# Antibody changes at the surface of a DUF4926 protein

The target is a bacterial DUF4926 domain-containing protein.

Target sequence: MKLLDVVALTEDLPESGLHRGQVGTIVEAYEPGVFEVEFSDLTGKAYAIETLNASQLMTLYHQPIGEKTLLV

Starting antibody Fv: VH: QVQLQQSGDDLVKPGASVKLSCKASGYTFTRNRMDWIKQRPGQGLEWIGRILTASGRTYYNEIFKGKATLTVDISSSTAYIQLSSLSSEDSAVYFCARQEPGRTYYDYWGQGTSVTVSS VL: DIQMTQSPASLSASVGETVTITCRTSGDIGSSLAWYQQKQGKSPQLLVYNINNLADGVPSRFSGSGSVTQYTLKISSLQPEDFGNYYCQHNFRTQATFGGGTKVEIK

Modelled complex:
Amino acid sequence: MKLLDVVALTEDLPESGLHRGQVGTIVEAYEPGVFEVEFSDLTGKAYAIETLNASQLMTLYHQPIGEKTLLV
Amino acid sequence: QVQLQQSGDDLVKPGASVKLSCKASGYTFTRNRMDWIKQRPGQGLEWIGRILTASGRTYYNEIFKGKATLTVDISSSTAYIQLSSLSSEDSAVYFCARQEPGRTYYDYWGQGTSVTVSS
Amino acid sequence: DIQMTQSPASLSASVGETVTITCRTSGDIGSSLAWYQQKQGKSPQLLVYNINNLADGVPSRFSGSGSVTQYTLKISSLQPEDFGNYYCQHNFRTQATFGGGTKVEIK
């Protein structure tokens, strides 16, 4: 899981009004397993940014994964 | 020790632009957020926006879009705010404030820069 | 967008009195509420974060409480150095918001 990865929430974030399954992009990486995740609507407008742990995120794949490219 | 050292006070004419600086020291600049806050004389605090200092991504209070532009220079650990098309309503003290990742509050503030827009 | 209404706008009190400042929100903001003190001509300083946690070096006469839409800063046994302005603040999503402020004056 690294900068610019596309990720989904694995849990609700009630205080932010975000839900499990919402999709974001990692926009900064701070320390191992700690990220800034930007959540944008379909027009590209950011509606939330959250500091999240890797355990709260699932990496999304938008193309077939080859053996050499699978690193999680 | 964390320090946020802001640029000196400024007297400017209506319609001009000004660029204020906030130099950070004592912490990892690119691993934190920087927010800017406005305070008019005798008035409360008003949030302008936030910049993520590694990527340069910005988030603005809607009322400051078109007025304020936040930028950073990573090599000098300095954050900037540019204010355009100045009017008397822009006369204020402008603060920079640090927000650590995962936190929602400001633990360190700059000393403030006073901008006075005169006729 | 979350609106914040801080009250009172000003108050006067004697040294030794207990004062209470209230911040009301237009919706549930969870636990992300902070309080700041600002003395004349100075930068704001963090007093309380996450509703009820005192920042380092803040005297125990300050306390925060509240939940959902109503939050309170209490100053017990007011001291001369406590006069100034007080602000609540929260973050929601990409935005931060401050309350309108409370000026505390010593009688």

All structures and outcomes here come from a predictive model, and real binding may differ.

## The first CDR loops and the target's E15 and Y30

L:G30R, applied to the starting design, yields a binder predicted to be about equivalent to it (H: and L: mark the heavy and light chains, each numbered sequentially; unprefixed residues are the target's). In CDR-L1, L:G30 only grazes E15. The arginine lies against that glutamate and hydrogen-bonds to the P14 backbone. Elsewhere, though, H:R33 loses its hydrogen bond to T51 and H:S55 comes away from E28, so gains and losses may cancel. The starting design remains the running best.

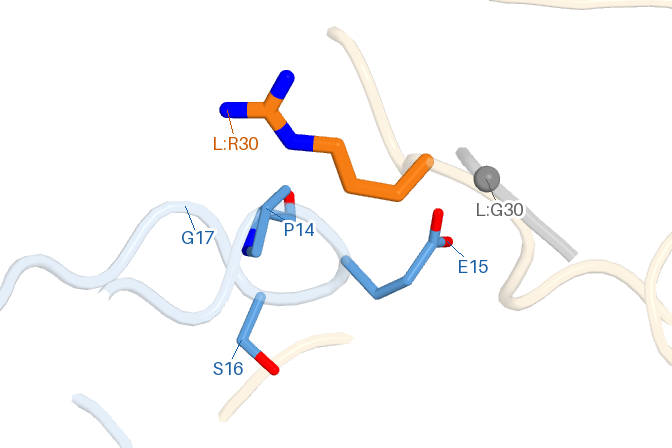
L:G30R beside P14, E15, S16 and G17, with the old side chain in gray, the new one in orange and target residues in blue. Here and below, any dashes link polar atoms that lie close in one sampled model; the text goes by what most predictions agree on, which may be fewer bonds.

Bearing H:R31P + L:T94D, the antibody is expected to bind far less strongly. Beforehand, H:R31 in CDR-H1 rests on Y30 and L:T94 in CDR-L3 on A48. The mutant cannot be placed reliably, so its contacts are unknown. Proline might distort its loop, and aspartate would be costly to bury against an alanine, but the two effects cannot be separated. Neither change is kept.

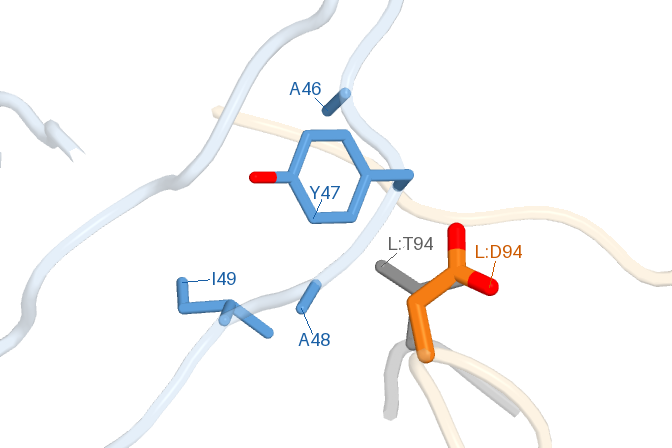
L:T94D near target A46, Y47, A48 and I49, with the mutant laid onto the earlier design's pose.

Between the running best and the H:R31I mutant, the better predicted binder is the running best. Again there is no trustworthy pose to inspect. A long, flexible, positively charged side chain may suit the Y30 ring and its acidic surroundings better than a short, branched hydrocarbon does. The change is dropped.

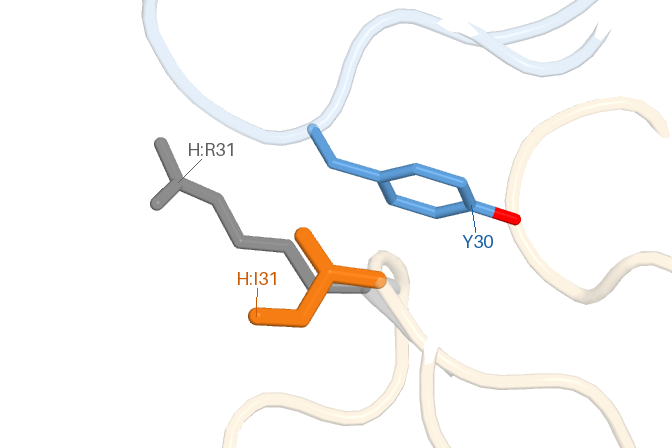
H:R31I near target Y30, with the mutant superimposed on the earlier design's pose.

## CDR-H2 at E28 and CDR-L3 along A46 to I49

For H:A54G, the computed verdict is an improved binder. In CDR-H2, the alanine both presses against E28 and hydrogen-bonds to it through its own backbone. Glycine gives up the packing and keeps the bond. My reading is that the methyl group crowds this spot, or that glycine lets the loop take a more comfortable conformation. This mutant becomes the running best.

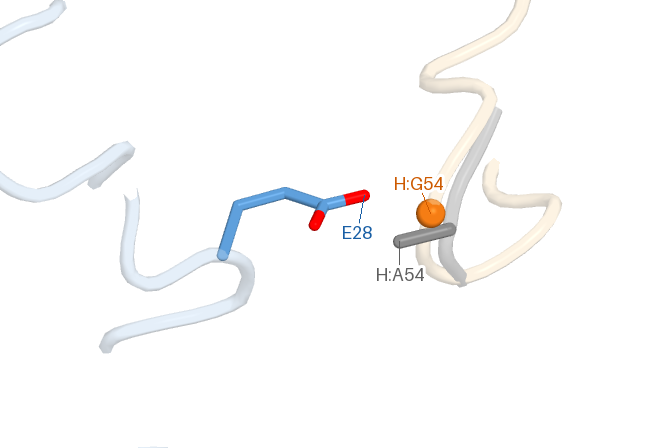
H:A54G next to target E28.

Following L:T94L, the target is predicted to be bound about as well as by the running best. The threonine at this point touches Y47 and A48, and leucine extends that to A46 and I49. A nonpolar side chain is a reasonable match for this largely hydrophobic stretch, yet the wider contact brings no clear benefit. The change is not carried forward.

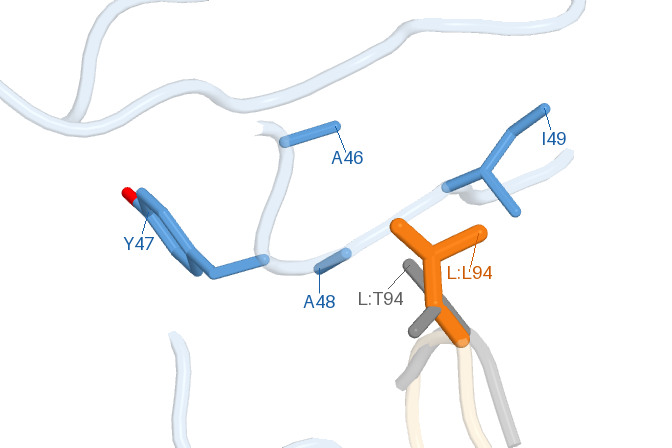
L:T94L against target A46, Y47, A48 and I49.

L:T94I, applied to the same running best, yields a much tighter binder in the model. Isoleucine reaches the same four residues as leucine, A46 through I49, so the identity of its neighbors does not explain the difference. Shape may do so: isoleucine branches at the beta carbon, as threonine does, and could preserve that fit while replacing the hydroxyl with hydrocarbon. The heavy chain also gains a hydrogen bond from H:S55 to the V27 backbone and contact between H:P101 and T51, suggesting that the whole Fv seats better. This is the new running best.

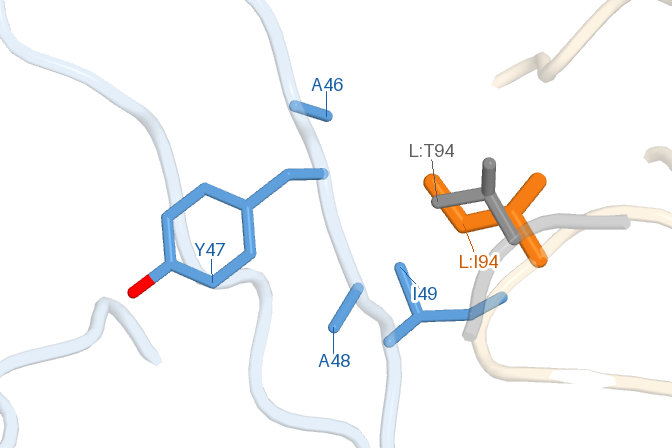
L:T94I against target A46, Y47, A48 and I49.

## Charged side chains in CDR-L1 and CDR-H1

With L:G30D + L:S31N, the antibody is predicted to hold the target less strongly. Where glycine hardly reaches E15, aspartate sets a negative charge against it. L:S31 hydrogen-bonds to E15 through both backbone and side chain, whereas the asparagine finds no lasting contact. Farther off, H:P101 leaves T51 and H:E62 gains a salt bridge to K45. Repulsion and lost hydrogen bonds are both plausible causes, and the pair is discarded without our knowing which matters more.

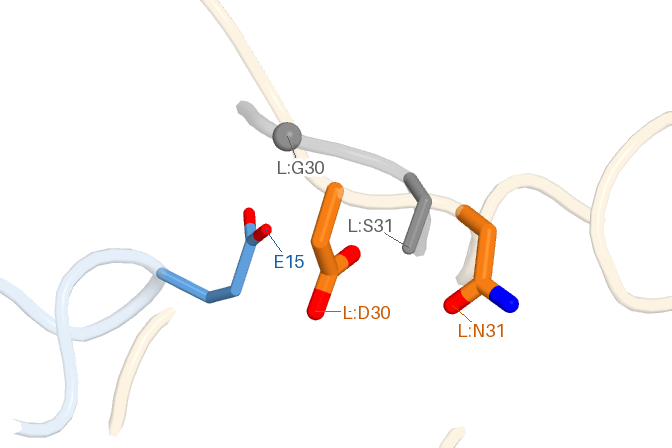
L:G30D + L:S31N around target E15.

Of the running best and the H:R31K + L:G30R mutant, the better modelled binder is the mutant. H:R31 by now hydrogen-bonds to the Y30 backbone as well as resting on that residue, and lysine keeps both interactions. L:R30 again replaces a glancing contact with packing on E15 and a hydrogen bond to the P14 backbone, this time with no losses elsewhere. It is tempting to credit the arginine, but it is neutral alone in the starting design, and the lysine has no separate test. Both changes go into the running best.

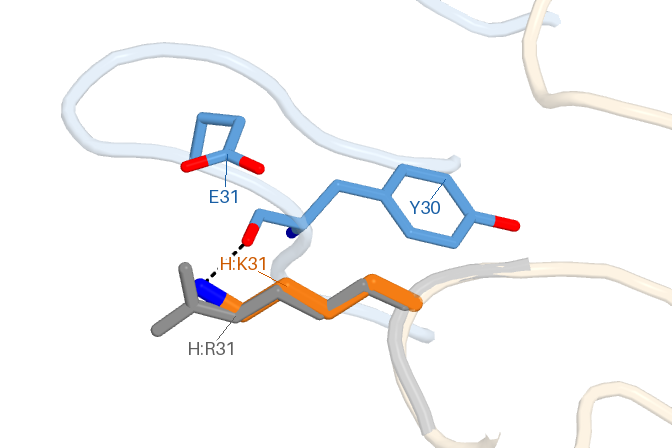
H:R31K beside target Y30 and E31.

## The third CDR loops and the CDR-H2 turn

For L:A96S, the prediction is an equivalent binder. Neither alanine nor serine at this CDR-L3 position stays in touch with the target, so the added hydroxyl has no partner across the interface. H:K31 picks up a contact with E31, to no evident advantage. The running best keeps its alanine.

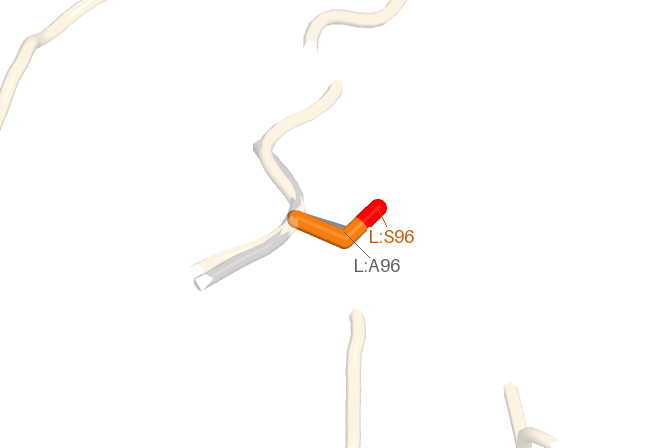
L:A96S, with no target residue close enough to be drawn.

After H:G54L + L:R93V, the target is expected to be bound far worse than by the running best. The leucine retains the backbone hydrogen bond to E28, and H:T53 adds another. In CDR-L3, valine lies against Y47 and A48, but it cannot replace the arginine's hydrogen bonds to the backbone of S16 and G17. H:K31 also loses its bond to Y30, H:L52 its contact with E36, and H:Y59 its contact with A46. The pattern suggests a shift across the interface, which either change could cause. Both are dropped.

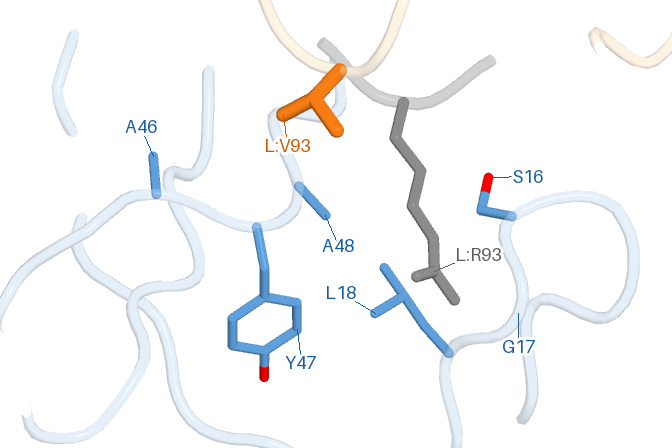
L:R93V among target S16, G17, L18, A46, Y47 and A48.

H:G54R, made alone, yields a looser predicted binder. The arginine keeps glycine's backbone bond to E28, packs against that glutamate and adds a hydrogen bond to the A29 backbone. These contacts look favorable and do not account for the result. Since alanine also fares worse than glycine here, I suspect that a side chain costs more in crowding or loop strain than it returns. Glycine stays.

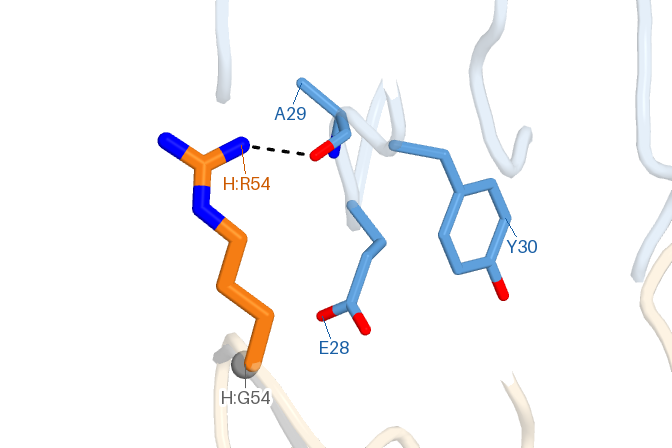
H:G54R alongside target E28, A29 and Y30.

Carrying L:N91D, the antibody binds with essentially unchanged computed strength. This CDR-L3 residue makes no persistent target contact as either amide or carboxylate, which probably explains why a new negative charge is tolerated against such an acidic protein. The running best is unchanged.

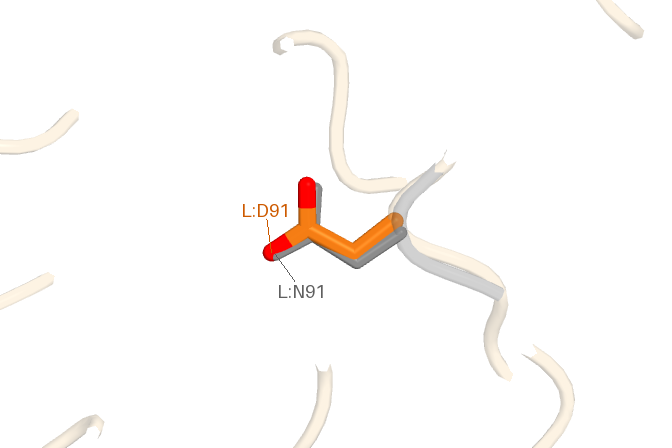
L:N91D, with no target residue near enough to show.

Between the running best and the H:E100R mutant, neither is predicted to be the better binder. Reversing this CDR-H3 charge might seem a good way to attract the target, but neither glutamate nor arginine engages it steadily. Positive charge without a partner apparently does little, and the change is left out.

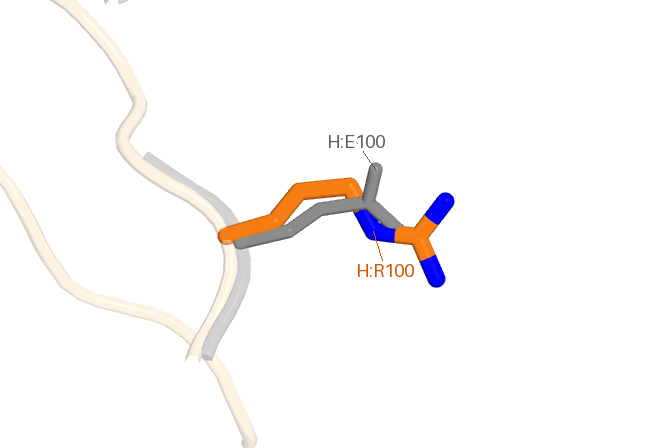
H:E100R, with no target residue within drawing range.

The antibody with H:K31I + L:R93V is a far weaker predicted hit than the running best. Isoleucine still rests on Y30 but lacks lysine's hydrogen bond to its backbone. Valine gives up the arginine's hold on S16, G17 and A48 and merely brushes Y47. The contacts of H:Y59 with A46 and H:P101 with T51 go too, as does the backbone bond from L:S31 to E15. Both mutants containing L:R93V fare very poorly, which casts suspicion on it, but it never appears alone, and isoleucine at H:31 has already proved unfavorable by itself in the model. Neither change is retained.

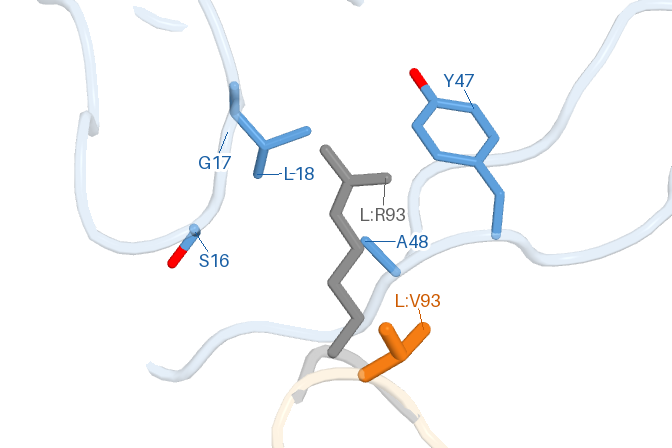
L:R93V near target S16, G17, L18, Y47 and A48.

For H:S55A, the modelled verdict is a binder on a par with the running best. Removing this CDR-H2 hydroxyl loses the hydrogen bond to the V27 backbone, while the main-chain bond to E28 survives and the methyl group meets the target's leucine L3. Presumably either the new packing compensates or the hydroxyl contributes little. Serine is kept.

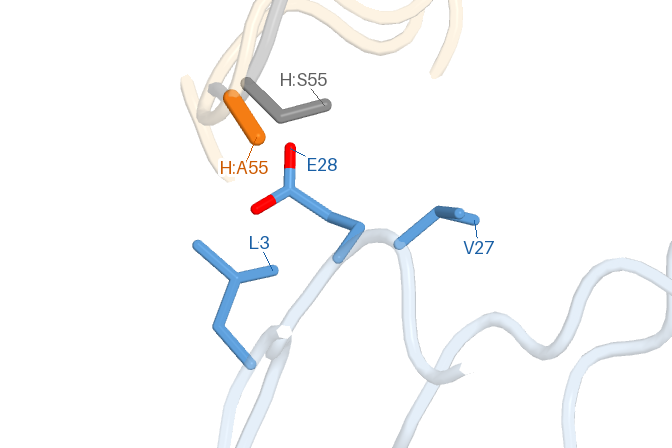
H:S55A beside target L3, V27 and E28.

## The interface as a whole

The best design overall carries H:R31K + H:A54G + L:G30R + L:T94I. It is predicted to bind far better than the starting antibody, and its interface is modelled with confidence.

Its sequence: VH: QVQLQQSGDDLVKPGASVKLSCKASGYTFTKNRMDWIKQRPGQGLEWIGRILTGSGRTYYNEIFKGKATLTVDISSSTAYIQLSSLSSEDSAVYFCARQEPGRTYYDYWGQGTSVTVSS VL: DIQMTQSPASLSASVGETVTITCRTSGDIRSSLAWYQQKQGKSPQLLVYNINNLADGVPSRFSGSGSVTQYTLKISSLQPEDFGNYYCQHNFRIQATFGGGTKVEIK

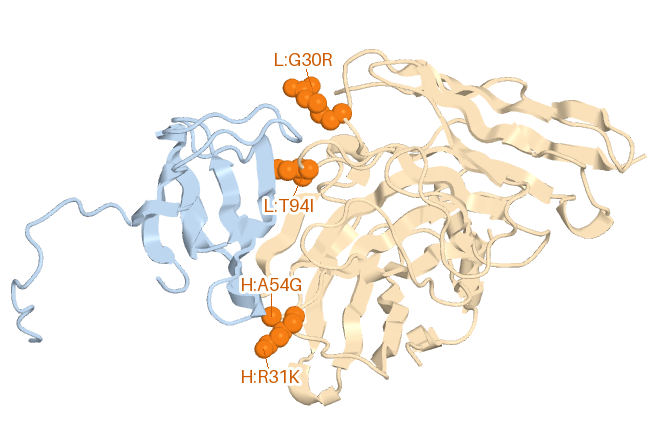
The whole final complex, with the target in pale blue, the binder in pale orange and the side chains that differ from the start as orange spheres.

The predictions favor a hydrophobic side chain of the right shape at L:94, against A46 to I49: isoleucine gives a large gain where leucine gives none. At H:54 they favor glycine, meeting E28 through backbone alone. These are the two gains traced to single changes.

They also favor long, basic side chains that can reach the target's backbone: lysine or arginine at H:31 by Y30 and, on evidence from paired changes, L:R30 by P14 and L:R93 by S16 and G17. L:S31 supplies a small polar partner for E15. The rest of the modelled interface includes salt bridges from H:R33 to E36 and H:R57 to E38, hydrogen bonds from H:Y59 to E38 and H:G102 to T51, and packing by H:L52, H:P101 and L:F92, although no mutant tests those positions.

The predictions argue against isoleucine at H:31 and bulk at H:54. With less certainty, because the changes come in pairs, they also disfavor proline at H:31, aspartate at L:30 or L:94, asparagine at L:31 and valine at L:93. Altering charge or polarity at positions that do not touch the target makes little predicted difference.